Client: The target is a cytotoxin from unclassified Desulfobacteraceae, possibly one domain of it.

Target sequence: MEIKWSRSFEKSLLKFDKNFRDKVRKKLNLFLENKRHPSLRYKKVQAFRHENPPVCEISVDMGIRITLQEFDDHVYLRNIGGHDILP

Starting minibinder: MTFLEPLERFAERAGAPELLEVARELRADPFLSKVLHDNFGDDISPDDDPQRYLILGEFAVSVHNPKLGKRFRKAIVKAMKALGRPSGLEPSQ

Modelled complex:
């Protein structure tokens, strides 16, 4: 399963330090292996319920999540951040 | 132009055997080659924006292959230093 990312996700990633980028990488590794792992808190984002494919989120750290969409051949990483990335 | 062509040219210019080895491993991996091709297009190069290239390159490789991602980071930082180019990153950053 390939990853792809938005410009917004890229801009956020470029602002993080290496330690936090390592946390993001580890959570994405885990997501690609087992998206149902309890630590991910994988769930649909109700605010984007009409999007196709569905927009979901996973937890990176306290108060920080990644929003993503799963396509047939890749995962699209939409955004990463706190409550401000949700409507 | 793909992510790998600029990397290979940079590694050759730097005389950086560890980075050349990483680049060969990436090119020989059809999955990682596709990930790098699809996410980076023609607008990324170690010469133009070394910090962006390093951060995004390491991230893309490491999500799929953490060990190779660590080798990529170590090798490209060493190559950038050999050419007198700042990576824009402190050792702990």
């Amino acid at each position: 399963m390939e990853i792809k990312w938005s410009r917004s996700f890229e801009k956020s990633l470029l602002k993080f330090d290496k330690n936090f980028r390592d946390k993001v990488r580890k959570k994405l590794n885990l997501f690609l292996e087992n998206k149902r792992h309890p630590s991910l808190r994988y769930k649909k984002v109700q605010a984007f319920r009409h999007e196709n494919p569905p927009v979901c989120e996973i937890s990176v750290d306290m108060g920080i999540r990644i929003t993503l969409q799963e396509f047939d051949d890749h995962v699209y990483l939409r955004n990463i951040g706190g409550h401000d990335i949700l409507p | 132009m793909t992510f790998l062509e600029p990397l290979e040219r940079f590694a050759e210019r730097a005389g950086a055997p560890e980075l050349l080895e990483v680049a060969r491993e990436l090119r020989a991996d059809p999955f990682l080659s596709k990930v790098l091709h699809d996410n980076f297009g023609d607008d990324i190069s170690p010469d133009d924006d070394p910090q962006r290239y390093l951060i995004l390159g390491e991230f893309a490789v490491s999500v799929h292959n953490p060990k190779l991602g660590k080798r990529f980071r170590k090798a490209i930082v060493k190559a950038m230093k050999a050419l007198g180019r700042p990576s824009g990153l402190e050792p702990s950053q």

All structures and binding effects here are computed, not measured.

The first round is I55T+V63L. Binder Ile55 touches target Leu14 and Arg21, and binder Val63 meets target Ile3, Arg25, Leu28 and Asn29. Does the variant gain or lose affinity?

Consultant: It is predicted to lose affinity, so the start remains the working design. Both new residues keep the same partners. Threonine may be too polar or leucine the wrong shape, but the effects cannot be separated.

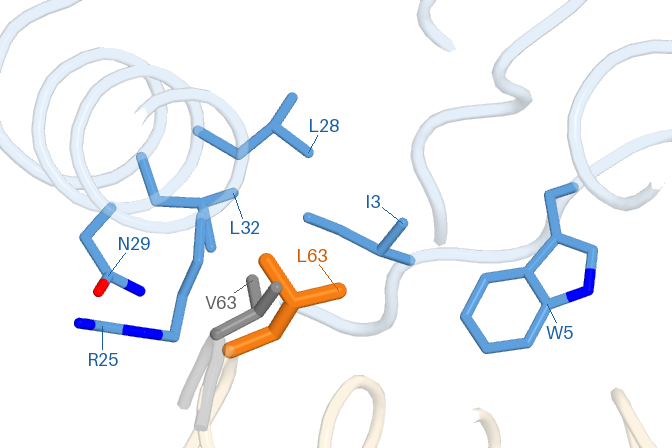
V63L near target Ile3, Arg25, Leu28 and Asn29, with the old side chain gray, the new one orange and target residues blue. Each close-up shows one of several predicted models, with close polar atoms joined by dashes; a bond that most other predictions lack is treated as absent in the text.

Client: In N39I+R73K, binder Asn39 touches target Trp5 and hydrogen-bonds to the target's Ile3 backbone, while binder Arg73 lies near target Lys18 and Arg21. Does this retain less affinity?

Consultant: No, predicted affinity is about the same, and neither is kept. Ile39 loses the hydrogen bond, while Lys73 forms a salt bridge with target Asp22, so the changes may offset each other.

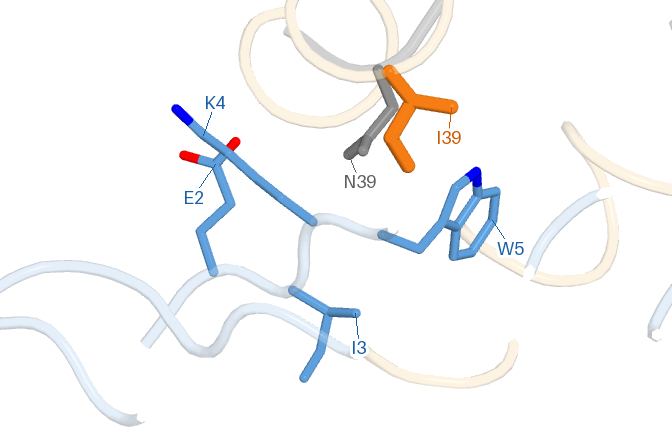
N39I beside target Glu2, Ile3, Lys4 and Trp5.

Client: Binder Phe59 sits among target Trp5, Phe9, Leu13, Val24 and Leu28, and binder Gln93's backbone hydrogen-bonds to target Arg21. Real talk, is F59W+Q93Y bad news?

Consultant: Yes, predicted binding suffers badly. Trp59 reaches more of the target, while Tyr93 loses the hydrogen bond. The larger ring may fit this hydrophobic patch poorly, though either substitution could be responsible.

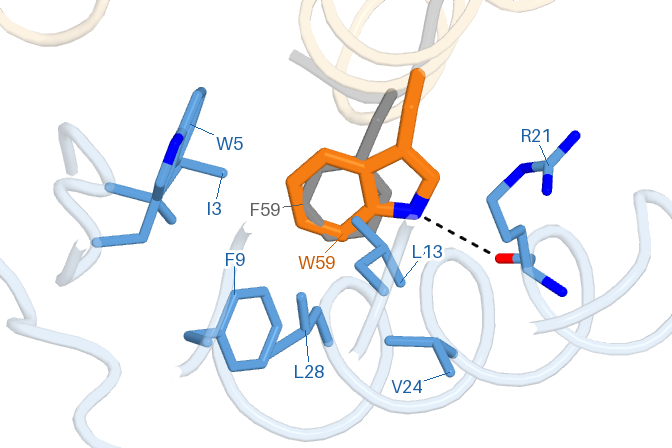
F59W among target Trp5, Phe9, Leu13, Val24 and Leu28.

Client: Binder Glu18, on helix 2, has no lasting target contact. Does E18D gain or lose affinity?

Consultant: Neither; computed affinity is essentially conserved, and the working design stands. Asp18 keeps the charge and also stays clear of the target.

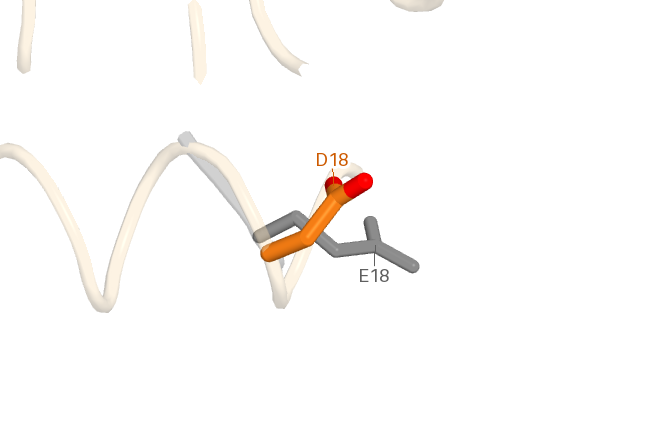
E18D, with no target residue close enough to draw.

Client: Binder Phe40 rests against target Trp5, and binder Leu56 against target Glu10 and Leu14. Does F40I+L56F retain less affinity?

Consultant: Yes, it is predicted to retain less. Ile40 still meets target Trp5, and Phe56 extends to target Trp5 and Leu13. Crowding at 56 or losing the ring at 40 could explain it.

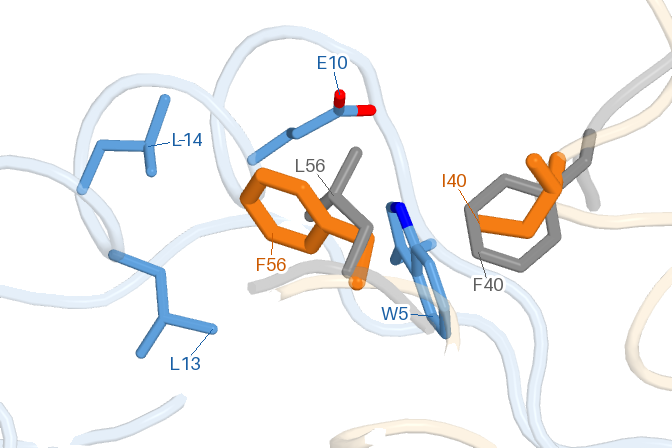
F40I+L56F beside target Trp5, Glu10, Leu13 and Leu14.

Client: Binder Lys34, on helix 3, forms a salt bridge with target Glu2. Is K34R bad news?

Consultant: No, the prediction is neutral, and Lys34 stays. Arginine keeps the bridge, so either positive side chain seems to serve.

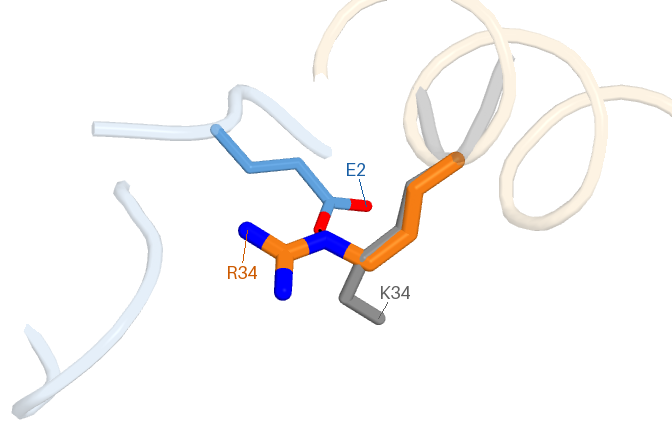
K34R beside target Glu2.

Client: Binder Phe31 covers target Met1 and Glu2, and binder Phe59 occupies the hydrophobic patch. Does F31W+F59Y gain or lose affinity?

Consultant: It loses a great deal of predicted affinity. The complex is too uncertain to read contacts from. Burying tyrosine's hydroxyl could be costly, but Trp31 may contribute too.

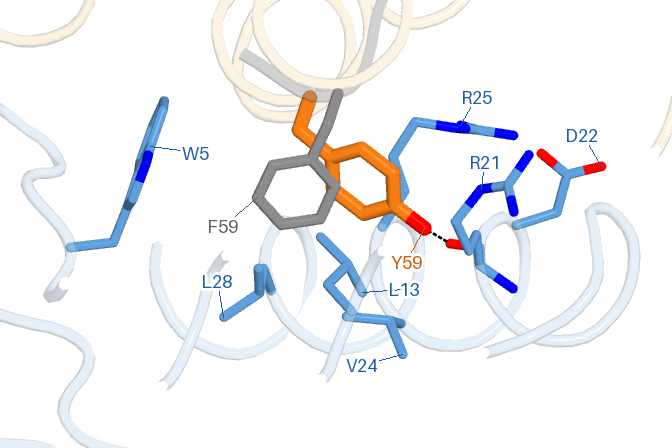
F59Y near target Trp5, Leu13, Val24 and Leu28.

Client: Binder Leu56, on helix 4, lies against target Glu10 and Leu14. Does L56W alone retain less affinity?

Consultant: Yes, far less in the prediction. Trp56 spreads onto target Trp5, Phe9 and Leu13, while binder Phe59 loses target Phe9. Bulk here probably disturbs the neighboring fit, consistent with the Phe56 result.

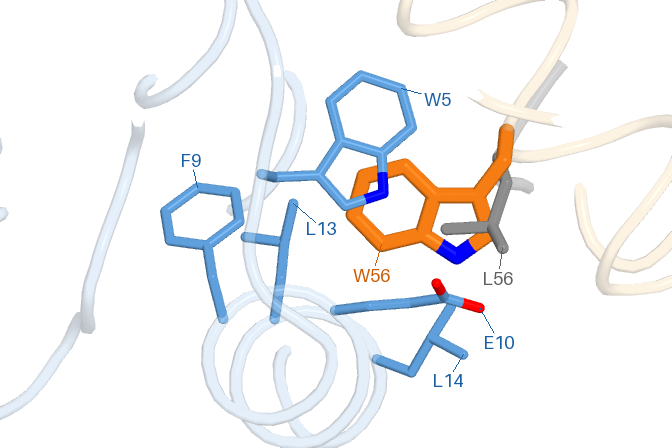
L56W among target Trp5, Phe9, Glu10, Leu13 and Leu14.

Client: Binder Val63 nestles against target Ile3, Arg25 and Leu28. Is V63A bad news?

Consultant: Yes, modelled binding suffers. Ala63 keeps the backbone hydrogen bond to target Asn29 but loses those side-chain contacts, probably leaving a gap that valine fills.

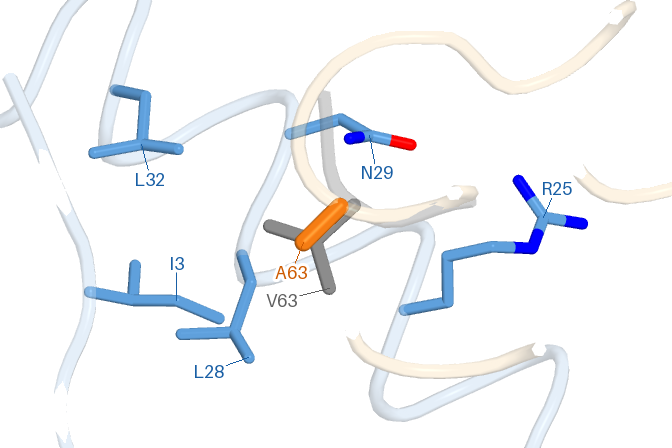
V63A near target Ile3, Arg25, Leu28 and Asn29.

Client: Neither binder Glu18 nor the binder's loop residue Pro46 holds a target contact. Does E18D+P46D gain or lose affinity?

Consultant: It gains predicted affinity and becomes the working design. Neither aspartate contacts the target, though binder Asp38 now forms a salt bridge with target Lys4 and binder Leu56 reaches target Trp5. E18D alone was neutral, which points to P46D or the combination, perhaps through loop shape or overall charge.

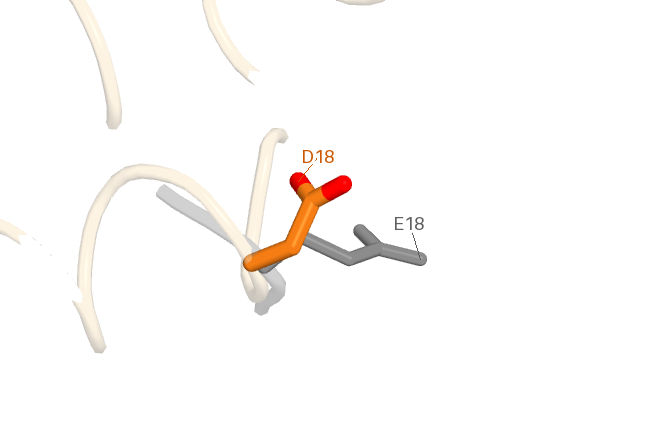
E18D, with no target residue near enough to show.

Client: Binder Pro6, on helix 1, sits away from the target. Does P6W retain less affinity than the new working design?

Consultant: No, it is predicted to hold more, and it is carried forward. Trp6 makes no lasting target contact, and binder Arg52 loses its salt bridge with target Glu10. Replacing proline might steady the helix, but the contacts don't explain the gain.

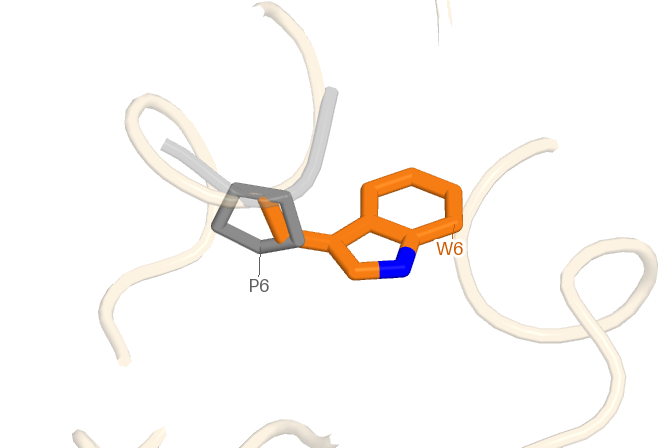
P6W, with no target residue within drawing range.

Client: Binder Asp38 touches target Glu2 and pairs with target Lys4, while binder Glu58 now has no stable partner. Is D38G+E58I bad news?

Consultant: Yes, predicted binding suffers. Gly38 only grazes target Lys4, and Ile58 finds no partner. Glycine may loosen helix 3, though the substitution at 58 could also matter.

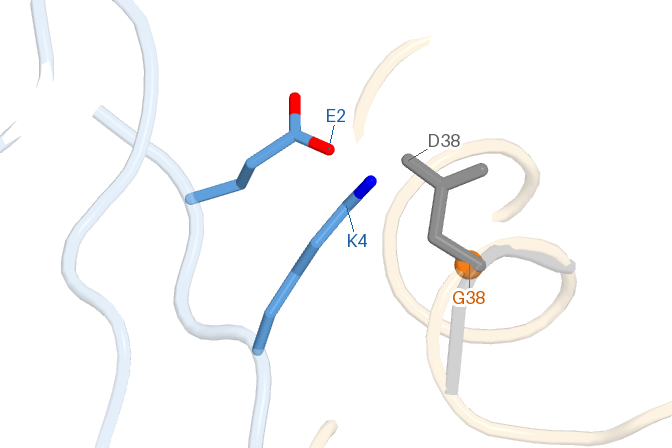
D38G beside target Glu2 and Lys4.

Client: Binder Leu89, in a loop, just brushes target Lys18 and Arg21. Does L89W gain or lose affinity?

Consultant: It is expected to lose affinity. Trp89 has no lasting hold on the target, and the bridge from binder Asp38 to target Lys4 disappears. The large ring may shift the binder's seating.

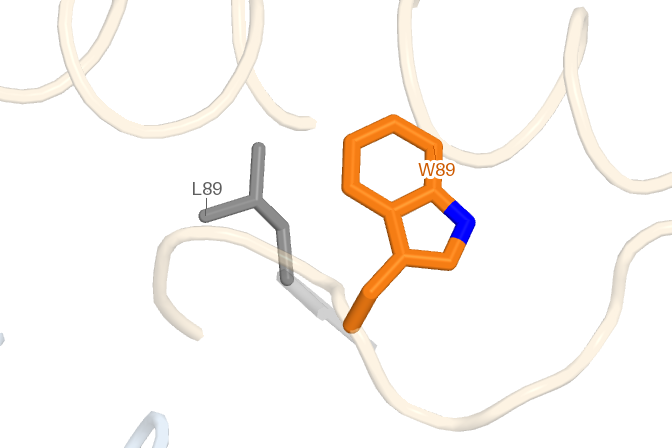
L89W, with the old binder overlaid on the new pose and no target residue close enough to draw.

Client: In E58L+F59I, binder Glu58 is unpartnered and binder Phe59 now meets target Leu13, Val24, Arg25 and Leu28. Does this retain less affinity?

Consultant: Yes, far less is predicted. Leu58 makes no lasting contact, and Ile59 reaches only target Leu13 and Arg21. A shorter, branched side chain probably underfills the patch, though Leu58 may share the blame.

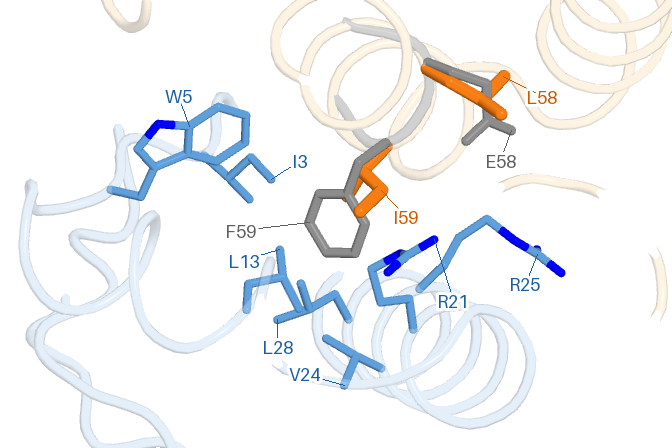
E58L+F59I near target Leu13, Arg21, Val24, Arg25 and Leu28.

Client: Back to binder Asp38, which bridges to target Lys4 beside the like-charged target Glu2. Is D38E bad news?

Consultant: No, it is neutral in the prediction, and Asp38 stays. Glu38 remains near target Glu2 but loses the bridge, suggesting that the bridge adds little.

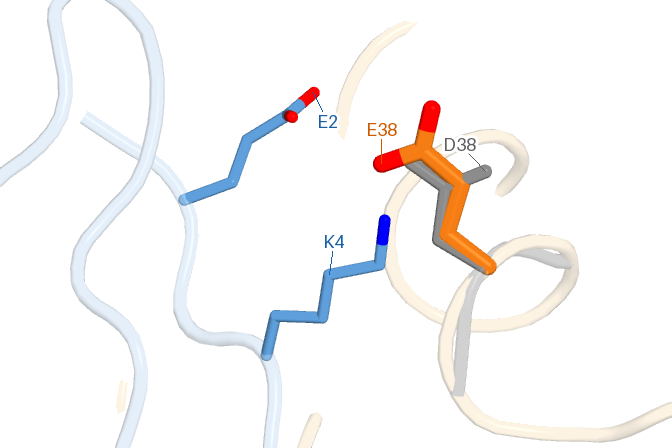
D38E near target Glu2 and Lys4.

Client: Binder Val35 leans on target Glu2. Does V35T gain or lose affinity?

Consultant: Neither; predicted affinity is about conserved, and Val35 stays. Threonine has a similar shape and keeps the contact, and its hydroxyl seems tolerable beside a charged partner.

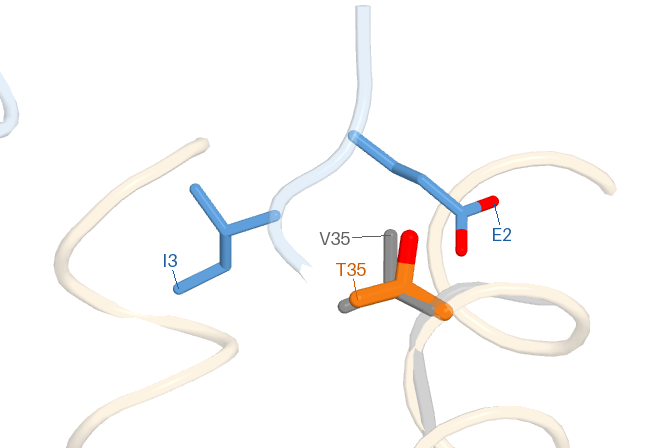
V35T beside target Glu2 and Ile3.

Client: Does D38A, removing the binder's acid beside target Glu2 and Lys4, retain less affinity?

Consultant: No, computed affinity is about the same, and it is not adopted. Ala38 hardly reaches target Lys4, so losing attraction may balance losing repulsion from target Glu2. The D38G+E58I loss therefore more likely reflects glycine's flexibility or Ile58 than the missing bridge.

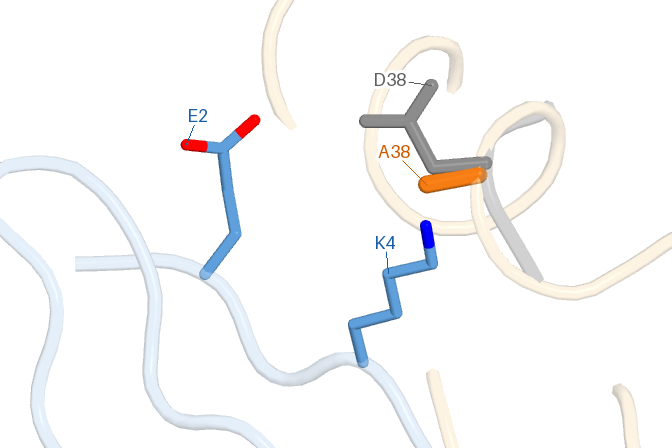
D38A near target Glu2 and Lys4.

Client: Binder Phe31 touches target Met1 and Glu2, and binder Arg73 is near the like-charged target Lys18 and Arg25. Is F31N+R73Q bad news?

Consultant: No, the predicted news is neutral, and neither is kept. Asn31 only skims target Glu2, and binder Lys34 loses its salt bridge, while Gln73 removes the like-charge pairing. These contacts may be minor, or the effects may cancel.

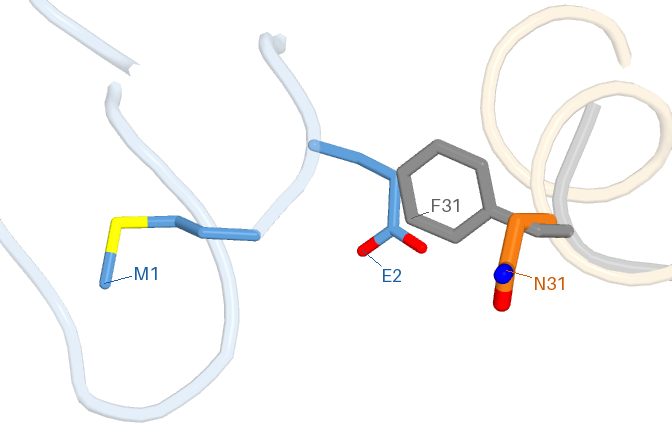
F31N beside target Met1 and Glu2.

Client: Which design is best overall?

Consultant: The one carrying P6W+E18D+P46D. It is predicted to bind far better than the start, with a confidently modelled interface, although none of these substitutions holds a direct target contact.

Final sequence: MTFLEWLERFAERAGAPDLLEVARELRADPFLSKVLHDNFGDDISDDDDPQRYLILGEFAVSVHNPKLGKRFRKAIVKAMKALGRPSGLEPSQ

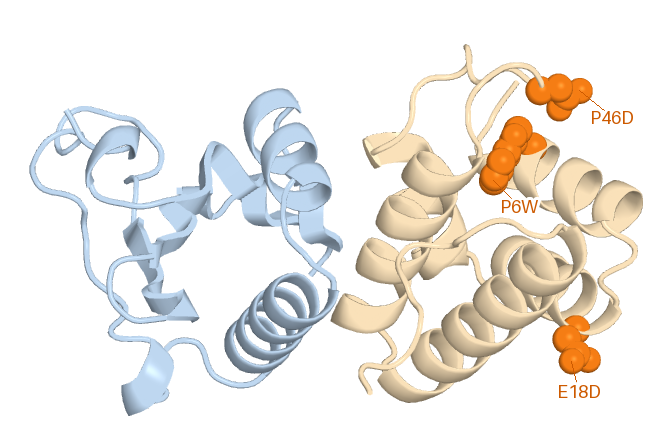
The final complex, with the target pale blue, the binder pale orange and the side chains that differ from the start as orange spheres.

Client: What does this target want from a binder?

Consultant: The predictions favor closely fitted hydrophobic side chains on binder helix 4: Leu56 against target Trp5, Leu13 and Leu14, Phe59 against target Leu13, Val24 and Leu28, and Val63 against target Ile3 and Leu28. They disfavor aromatic bulk at 56 and alanine at 63. Every variant replacing Phe59 does far worse, though each carries a second substitution. Binder Ile55 and Phe40 are also worth keeping, on weaker evidence from paired changes.

Binder helix 3, along the target's strand from Glu2 to Trp5, is more forgiving. The predictions accept lysine or arginine at 34, valine or threonine at 35, and an acid or alanine at 38, while glycine there is suspect. Outside the core, they favor Trp6 and the Asp18 and Asp46 pair, and disfavor tryptophan at 89. Above all, they favor preserving the fit of the core over enlarging side chains to reach more of the target.